# Redesigning a nanobody against a RelE/StbE family toxin

The target is a bacterial addiction module toxin of the RelE/StbE family.

Target sequence: MPWGVKLKTGAAKAINKLDKPVRDRIKTFLAQLAEQDNPRINGKALQGKLSAYWRYRVGDYRLICQIQDDELIVLVVELGHRKDVYRDKH

Starting nanobody, numbered sequentially along the chain: EVQLVESGGGLVQPGGSLRLSCAASGRTSSLYIMAWFRQAPGQEREFVAGIRLRSGRTLYADSVRGRFTNSRDNSKNTLYLQMNSLRAEDTAVYYCAAGPIYDDSDTNLKPLAVYWGQGTLVTVSS

Computed backbone of the complex, before any changes:
């Protein structure tokens, strides 16, 4: 069952500001993710207050996603360099 | 992979109509959105019309709203663009684009599109 990949406004702005080679790597990753039966396999579930979210890595970039099983959508809520995406004081 | 092939371009007088087709083949089940873009000489490729394949929701650039209609054949992987009341400024190479990635606006699909066709030329001239 194929998945759609939706970028929230902030994530869409972030990907559009990236250099083309980096943007293309992320697009390729997301297209491959959309083809998997279970998009969770290549990601890591976050814990604590963010336990509903999944993190993916593409080079130095991180994608924080919400997986919406009922709609078959991977919602990218945040995308950015690993230093800028989601901060835990730990 | 997905392949996209456009057809239906040609020469038409101002005020005329054309219907473009974009046939998708390959792993088309992975497609979530399809769209038309166009590029006139010396200009950047611009969004014309898009459709979300699951809902059928369509969106149009302001310059074509009311004149162009996106539709698709449910039994085929084909996107159509019905172009009415054509004007000289509609002259361009029209490209089909598709992929699984989209955002809230749908009009900002150019950087997000994964697959592109080769284009079909539309000339509106007396």
């Amino acid at each position: 069952m194929p998945w759609g990949v939706k970028l929230k406004t902030g994530a869409a702005k972030a990907i559009n500001k990236l250099d083309k080679p980096v943007r293309d790597r992320i697009k390729t990753f997301l297209a491959q993710l959309a083809e998997q039966d279970n998009p969770r396999i290549n990601g890591k579930a976050l814990q604590g207050k963010l336990s509903a979210y999944w993190r993916y890595r593409v080079g130095d970039y991180r994608l924080i996603c919400q997986i919406q099983d009922d709609e078959l959508i991977v919602l990218v809520v945040e995308l950015g360099h690993r230093k800028d995406v989601y901060r835990d004081k730990h | 992979e997905v392949q996209l092939v456009e057809s239906g371009g040609g020469l038409v007088q101002p005020g005329g109509s054309l219907r473009l087709s974009c046939a998708a083949s390959g792993r088309t089940s992975s497609l979530y959105i399809m769209a038309w873009f166009r590029q006139a000489p010396g200009q950047e490729r611009e969004f014309v019309a898009g459709i979300r394949l699951r809902s059928g929701r369509t969106l149009y650039a302001d310059s074509v709203r009311g004149r162009f209609t996106n539709s698709r054949d449910n039994s085929k992987n084909t996107l159509y663009l019905q172009m009415n009341s054509l004007r000289a400024e509609d002259t361009a190479v029209y490209y089909c684009a598709a992929g699984p990635i989209y955002d809230d606006s749908d009009t900002n699909l150019k950087p997000l599109a994964v697959y592109w066709g080769q284009g079909t030329l539309v000339t509106v001239s007396s």

Nothing here has been measured: all structures and outcomes are computed predictions.

1. The first design makes the replacement D103Y in the nanobody's CDR3, and it ranks worse than the starting sequence. The aspartate rests against the target's L7 and A12. Tyrosine keeps that packing and adds a hydrogen bond to the target's N16, while the neighboring D104 settles against target residues K6 to K8. Elsewhere, though, the nanobody's R54 loses its hydrogen bond to the E71 backbone, and its P111 lets go of N16 and K27. The larger ring may win local contacts by shifting the rest of the interface.

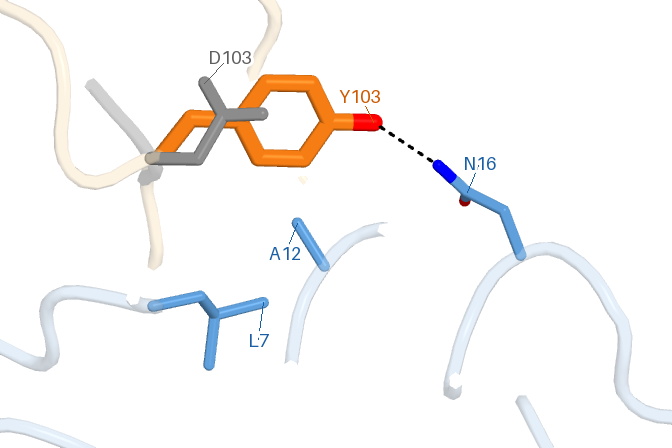
D103Y beside target residues L7, A12 and N16, with the old side chain in gray, the new one in orange and the target's residues in blue. The close-ups each come from a single predicted structure, whose polar contacts are dashed; some don't hold up in repeat predictions, and the text doesn't count them.

2. Two CDR3 replacements, N108L and K110E, are made together, and predicted affinity is higher. N108 only grazes the target's N16, and K110, L108 and E110 have no lasting contact with the target. The nanobody's D103 also loosens its packing on L7 and A12, so the contacts do not explain the gain. Trading lysine for glutamate might suit a surface rich in lysine and arginine, but neither replacement is tested alone. Both are carried forward in what is now the current lead.

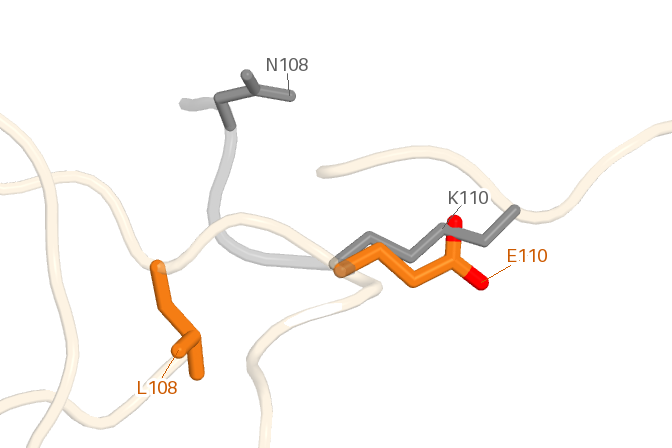
N108L and K110E, with the old binder laid onto the new pose and no target residue close enough to draw.

3. With P100L and A113P, both in CDR3, the design is far less likely to bind, by the model. In the current lead, P100 makes a backbone-to-backbone hydrogen bond with the target's V5 and packs against A31 and A34 on a helix. The backbone of A113 bonds to the target's K27. The variant cannot be placed on the target with confidence. Removing one proline and introducing another could reshape the loop at both ends, though their effects cannot be separated.

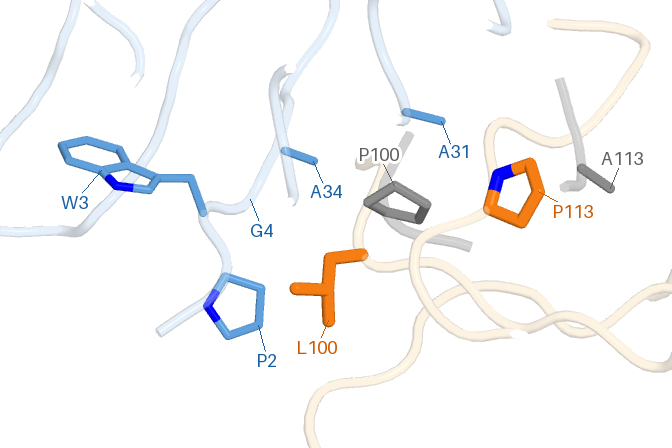
P100L and A113P, shown with target residues P2, W3, G4, A31 and A34.

4. P111L, in CDR3, ranks about level with the current lead. The proline's backbone hydrogen-bonds to the target's K27. Leucine keeps that bond and adds packing against the target's N16 and R23. Both are polar helix residues, so they may offer a hydrophobic side chain little reward. The replacement is not kept.

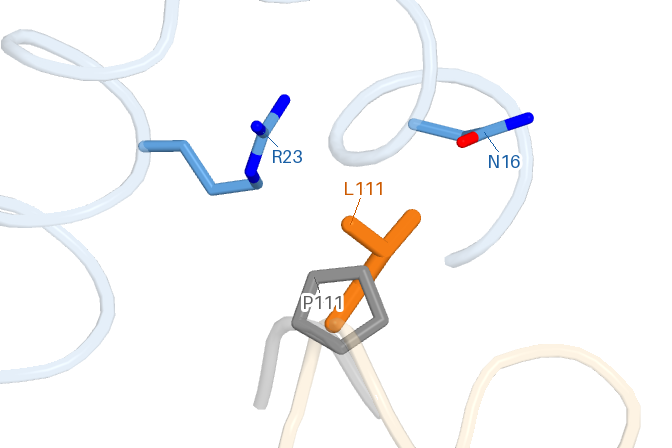
P111L next to target residues N16 and R23.

5. Replacing the CDR3 tyrosine in Y102T gives a design that is far inferior by the score. Y102 pairs its backbone with the target's V5 and L7, as one strand pairs with another in a sheet, and packs against V5 and K6. With threonine, the model finds no convincing binding arrangement. Threonine can make the same backbone bonds and generally suits strands, so the likely loss is the broad aromatic ring, which can lie against the hydrocarbon stem of a lysine.

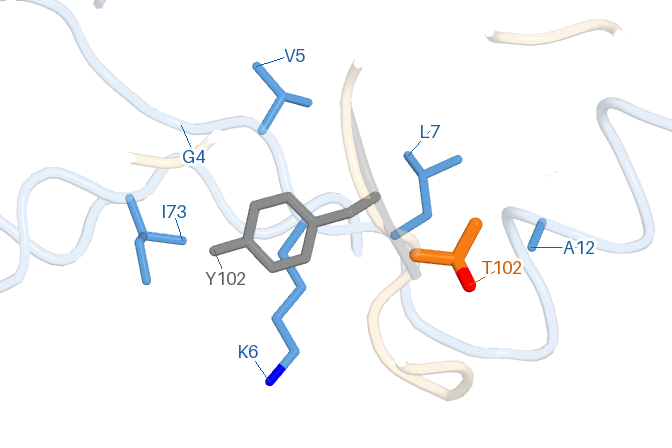
Y102T laid onto the earlier design's pose, with target residues G4 to L7, A12 and I73.

6. The adjacent CDR3 position takes I101K, and the design comes out far behind in the prediction. I101 sits among the target's V5, L7, K27 and L30, a largely hydrophobic patch where strand meets helix. The lysine variant has no reliable modelled position on the target. Burying a positive charge there, close to the target's own K27, would probably be costly, whereas branched, nonpolar isoleucine matches its surroundings.

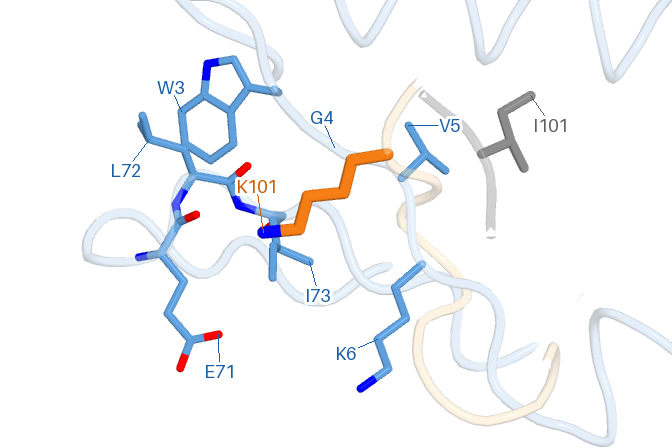
I101K laid onto the earlier design's pose, with target residues W3 to K6 and E71 to I73.

7. This design combines R54F in CDR2 with L112S in CDR3. Predicted affinity is much lower. R54 donates a hydrogen bond to the backbone of the target's E71, which a phenylalanine side chain cannot do, and F54 makes no stable contact. L112 packs on the target's L7, while the small, polar serine touches K27 instead. The design gives up both a polar anchor and a hydrophobic contact, and either loss could account for the drop.

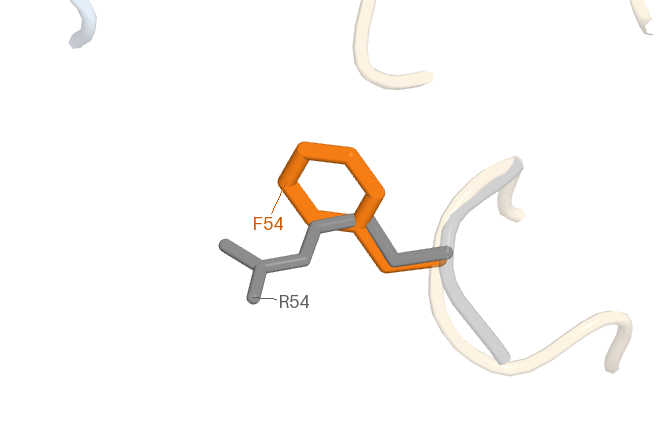
R54F, with the old binder laid onto the new pose and no target residue near enough to show.

8. D103E and Y115R, both in CDR3, together rank far worse. In the current lead, D103 only brushes the target's L7 and A12, and Y115 is barely within reach of its E35. Although arginine could in principle pair with that glutamate, the model no longer settles on a trustworthy complex. Such faint contacts do not explain so large a loss. One or both residues may instead help hold the loop in shape.

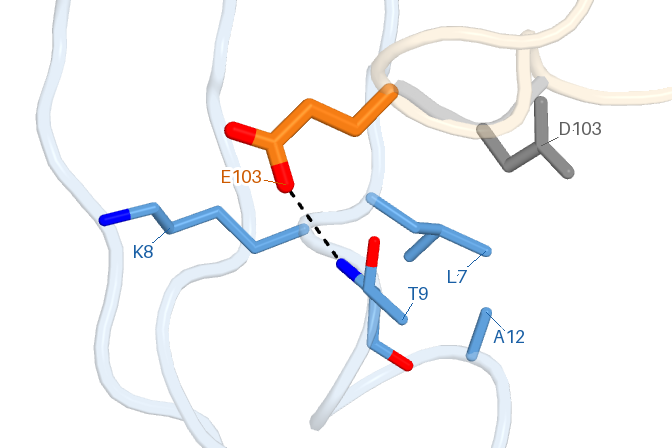
D103E with target residues L7, K8, T9 and A12.

9. Pairing Y32W in CDR1 with P100T in CDR3 leaves the design much less likely to bind, by the model. Y32 packs on the target's G4. Tryptophan spreads over W3, G4, L72 and I73 and hydrogen-bonds to the W3 backbone. Threonine keeps position 100's backbone bond to V5 but loses the packing on A31 and A34. The nanobody's R54 also loses its bond to E71, and its R52 comes close to the target's like-charged K6. These costs appear to outweigh the wider contact, but they cannot be assigned to one replacement.

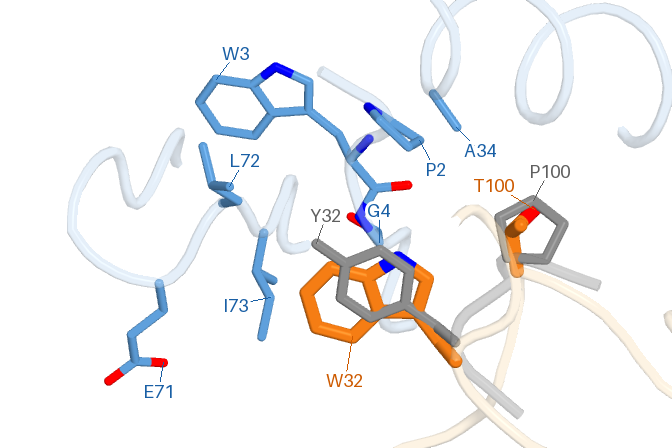
Y32W and P100T among target residues P2 to G4, A34 and E71 to I73.

10. Two CDR3 tyrosines change in Y102A and Y115L, and the result is far inferior by the score. Y102's backbone pairing with the target's V5 and L7, its packing on V5 and K6, and Y115's faint touch on E35 give way to a complex the model cannot place confidently. Shrinking position 102 is a plausible cause, since threonine there fares similarly on its own, though Y115L may contribute.

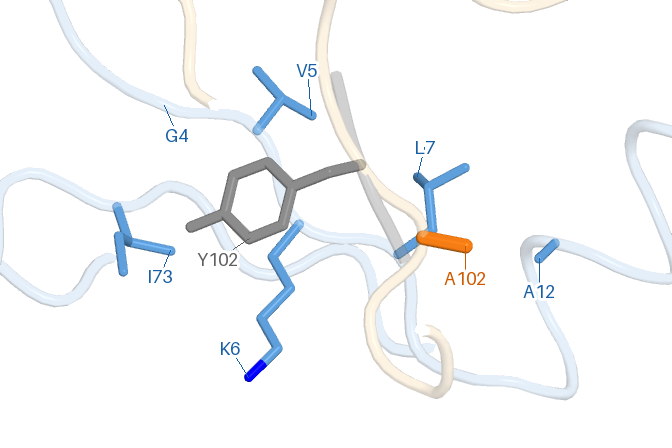
Y102A laid onto the earlier design's pose, with target residues G4 to L7, A12 and I73.

11. P100W is tried by itself in CDR3, and predicted affinity falls steeply. Proline fits against the target's A31 and A34 while its backbone bonds to V5. With tryptophan, no dependable pose emerges. The space between strand and helix is probably too tight for so large a side chain, and the loop also loses proline's rigidity.

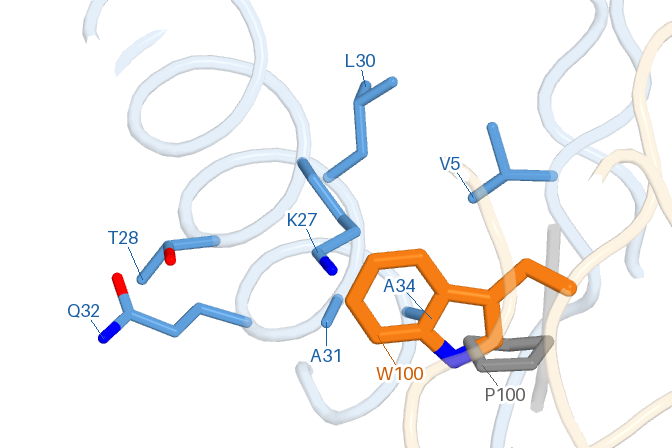
P100W laid onto the earlier design's pose, with target residues V5, K27, L30, A31 and A34 among those drawn.

12. Both CDR3 prolines are replaced in P100I and P111Y, and the design finishes far behind in the prediction. P100's contacts with the target's V5, A31 and A34 and P111's backbone bond to K27 have no confidently modelled counterpart. Position 100 is the stronger suspect, because every change there so far comes with a large loss, while position 111 accepts leucine. Tyrosine at 111 is not tested alone, however.

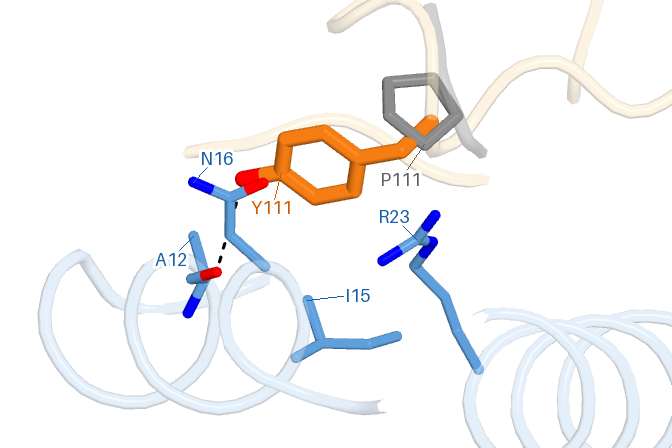
P111Y with target residues A12, I15, N16 and R23.

13. P111S, in CDR3, leaves predicted affinity essentially unchanged. Proline's backbone bond to the target's K27 disappears, but serine hydrogen-bonds to N16 and touches R23, and the nanobody's L112 now packs on K27. Since leucine and serine both match proline here, the position seems tolerant of quite different chemistry. The current lead keeps its proline.

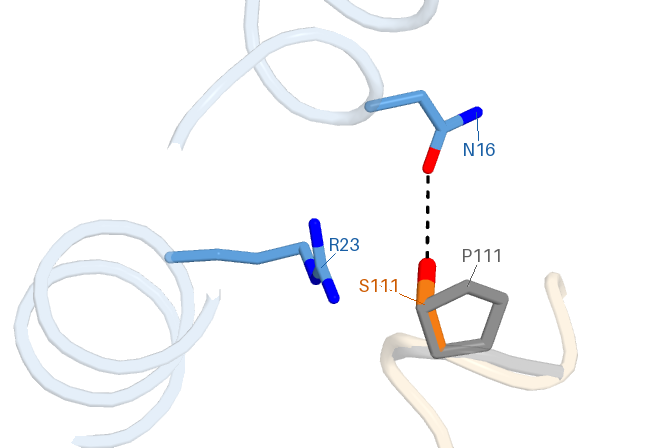
P111S next to target residues N16 and R23.

14. Y32R, in CDR1, is superior by the score. Tyrosine only packs on the target's G4. Arginine keeps that contact and adds hydrogen bonds to the backbone of P2 and L72. Its long side chain ends in several hydrogen-bond donors, which likely suits the backbone carbonyls in this area. In CDR3, L112 gains packing on the target's K27, while P100 loses contact with A31, and I101 and P111 with K27. The new bonds seem to more than compensate, and R32 joins the current lead.

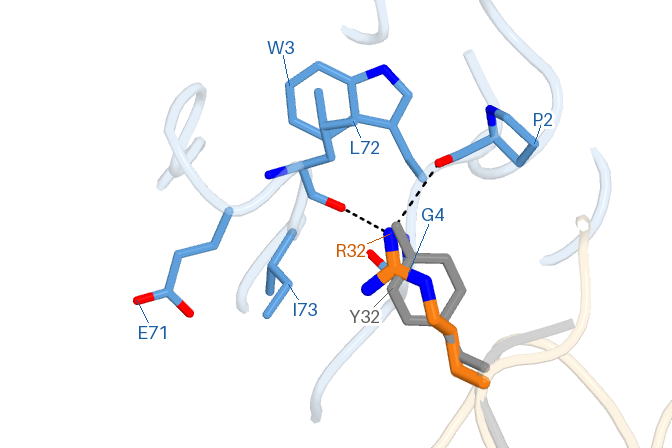
Y32R with target residues P2 to G4 and E71 to I73.

15. With R52N in CDR2, the design comes out ahead in the prediction. Neither the arginine nor the asparagine holds a steady contact with the target, so direct interactions do not explain this. Removing a positive charge may ease repulsion, as R52 approaches the target's K6 in design 9, but that is only an inference. N52 is carried forward into the current lead.

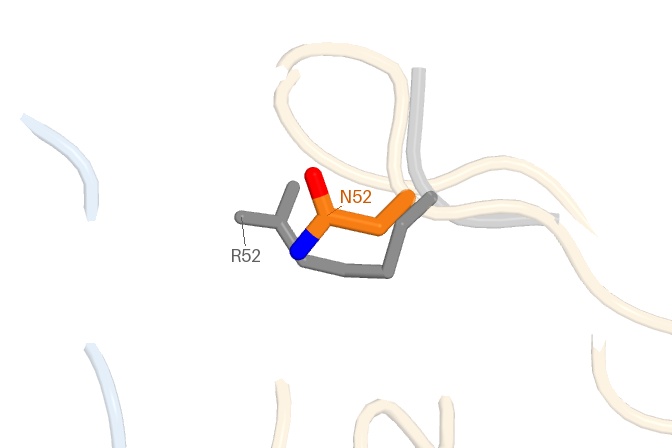
R52N, with no target residue close enough to draw.

16. S30I in CDR1 and D103W in CDR3 together rank far worse. S30 packs on the target's P2, and isoleucine extends this to A34 and E35. D103 merely skims K6, L7 and A12, whereas tryptophan packs on T9 and A12 and hydrogen-bonds to T9. Both positions gain contacts, so these alone do not explain the loss. Bulk at 103 may disturb the loop, in keeping with the tyrosine and glutamate variants, but S30I could share the responsibility.

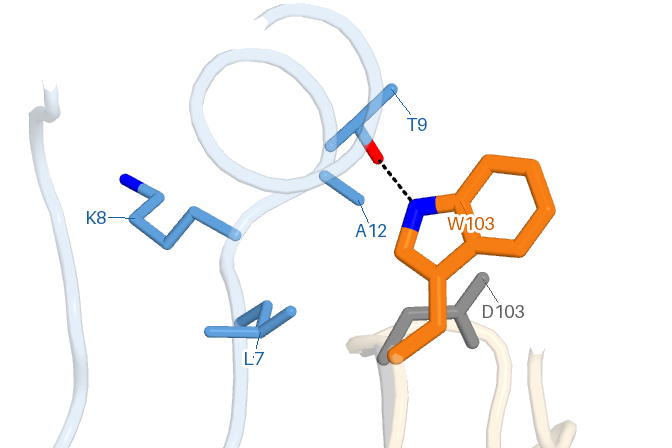
D103W with target residues L7, K8, T9 and A12.

17. R32Y returns tyrosine to CDR1, and predicted affinity is lower. This time the tyrosine packs on the target's W3 and G4 and hydrogen-bonds to the L72 backbone, and the nanobody's I101 regains contact with K27. Arginine's bond to the P2 backbone is lost, however. Arginine is now favored in two sequence backgrounds, probably because it can bridge P2 and L72 as a single hydroxyl does not.

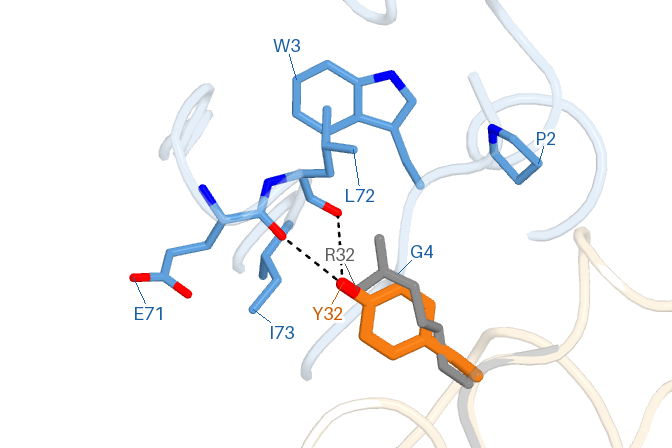
R32Y with target residues P2 to G4 and E71 to I73.

18. The CDR3 replacement L109Y makes the design less likely to bind, by the model. Leucine packs against the target's A12, a small nonpolar spot on a helix. Tyrosine leaves A12 for N16, where it packs and forms a hydrogen bond. That bond is probably a poor trade for hydrophobic contact, since water can satisfy an exposed asparagine just as well.

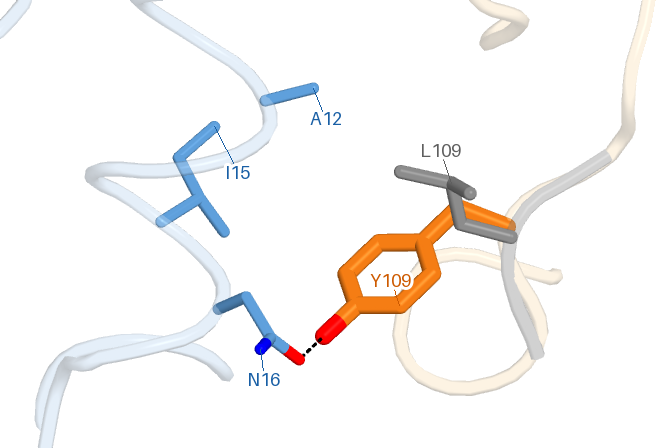
L109Y beside target residues A12, I15 and N16.

19. P100V, in CDR3, is inferior by the score. Valine preserves proline's backbone bond to the target's V5 and its packing on A34. The nanobody's I101 gains contact with K27, but Y102 stops packing on V5. Because even this compact substitute falls short with the same direct contacts, proline's value may lie in fixing the backbone just where strand pairing begins. That would fit all the variants at this position.

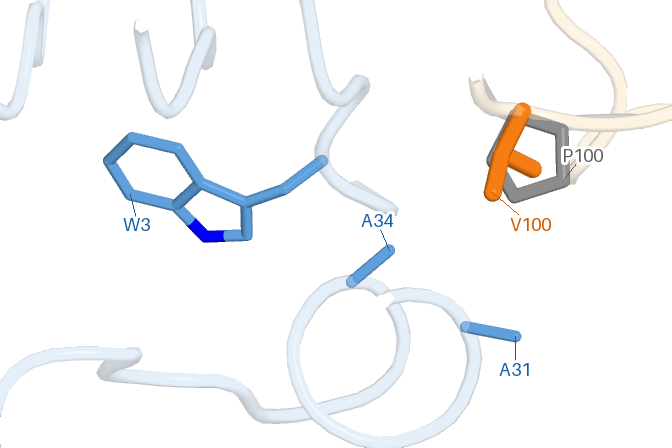
P100V with target residues W3, A31 and A34.

The best design overall is design 15, which carries Y32R, R52N, N108L and K110E. It ranks far better than the starting nanobody, and its predicted interface is confident.

Its sequence: EVQLVESGGGLVQPGGSLRLSCAASGRTSSLRIMAWFRQAPGQEREFVAGINLRSGRTLYADSVRGRFTNSRDNSKNTLYLQMNSLRAEDTAVYYCAAGPIYDDSDTLLEPLAVYWGQGTLVTVSS

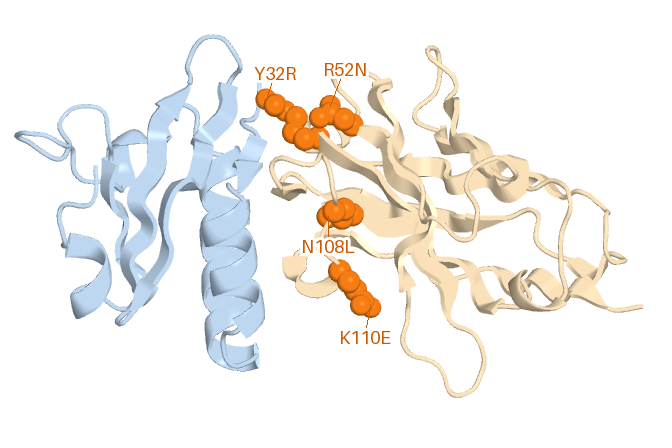
The whole final complex, with the target in pale blue, the nanobody in pale orange and the side chains that differ from the start as orange spheres.

The predictions favor a binder that pairs its CDR3 backbone with the target's strand at V5 and L7. That stretch needs a rigid proline at binder position 100, a hydrophobic isoleucine at 101 reaching V5, L7 and L30, and a tyrosine at 102 lying over V5 and K6. The binder's D104 continues the pairing and contacts K8 and T9. Further along the loop, leucines at 109 and 112 cover the target's A12, I15 and K27, and the backbone of A113 bonds to K27.

Outside CDR3, the predictions favor arginine at 32, bonding to the target's backbone at P2 and L72. The best design also keeps R54 against the E71 backbone and R27 in a salt bridge with E35, though neither is changed in isolation. Away from direct contact, asparagine is preferred to arginine at 52, and L108 with E110 is preferred as a pair. Position 111 accepts proline, leucine or serine.

The predictions argue against replacing P100, putting a positive charge at 101, shrinking Y102, and enlarging the side chains at 103 or 109. Extra contacts alone are a poor guide on this target, as several bulkier residues touch more of it in designs that rank worse.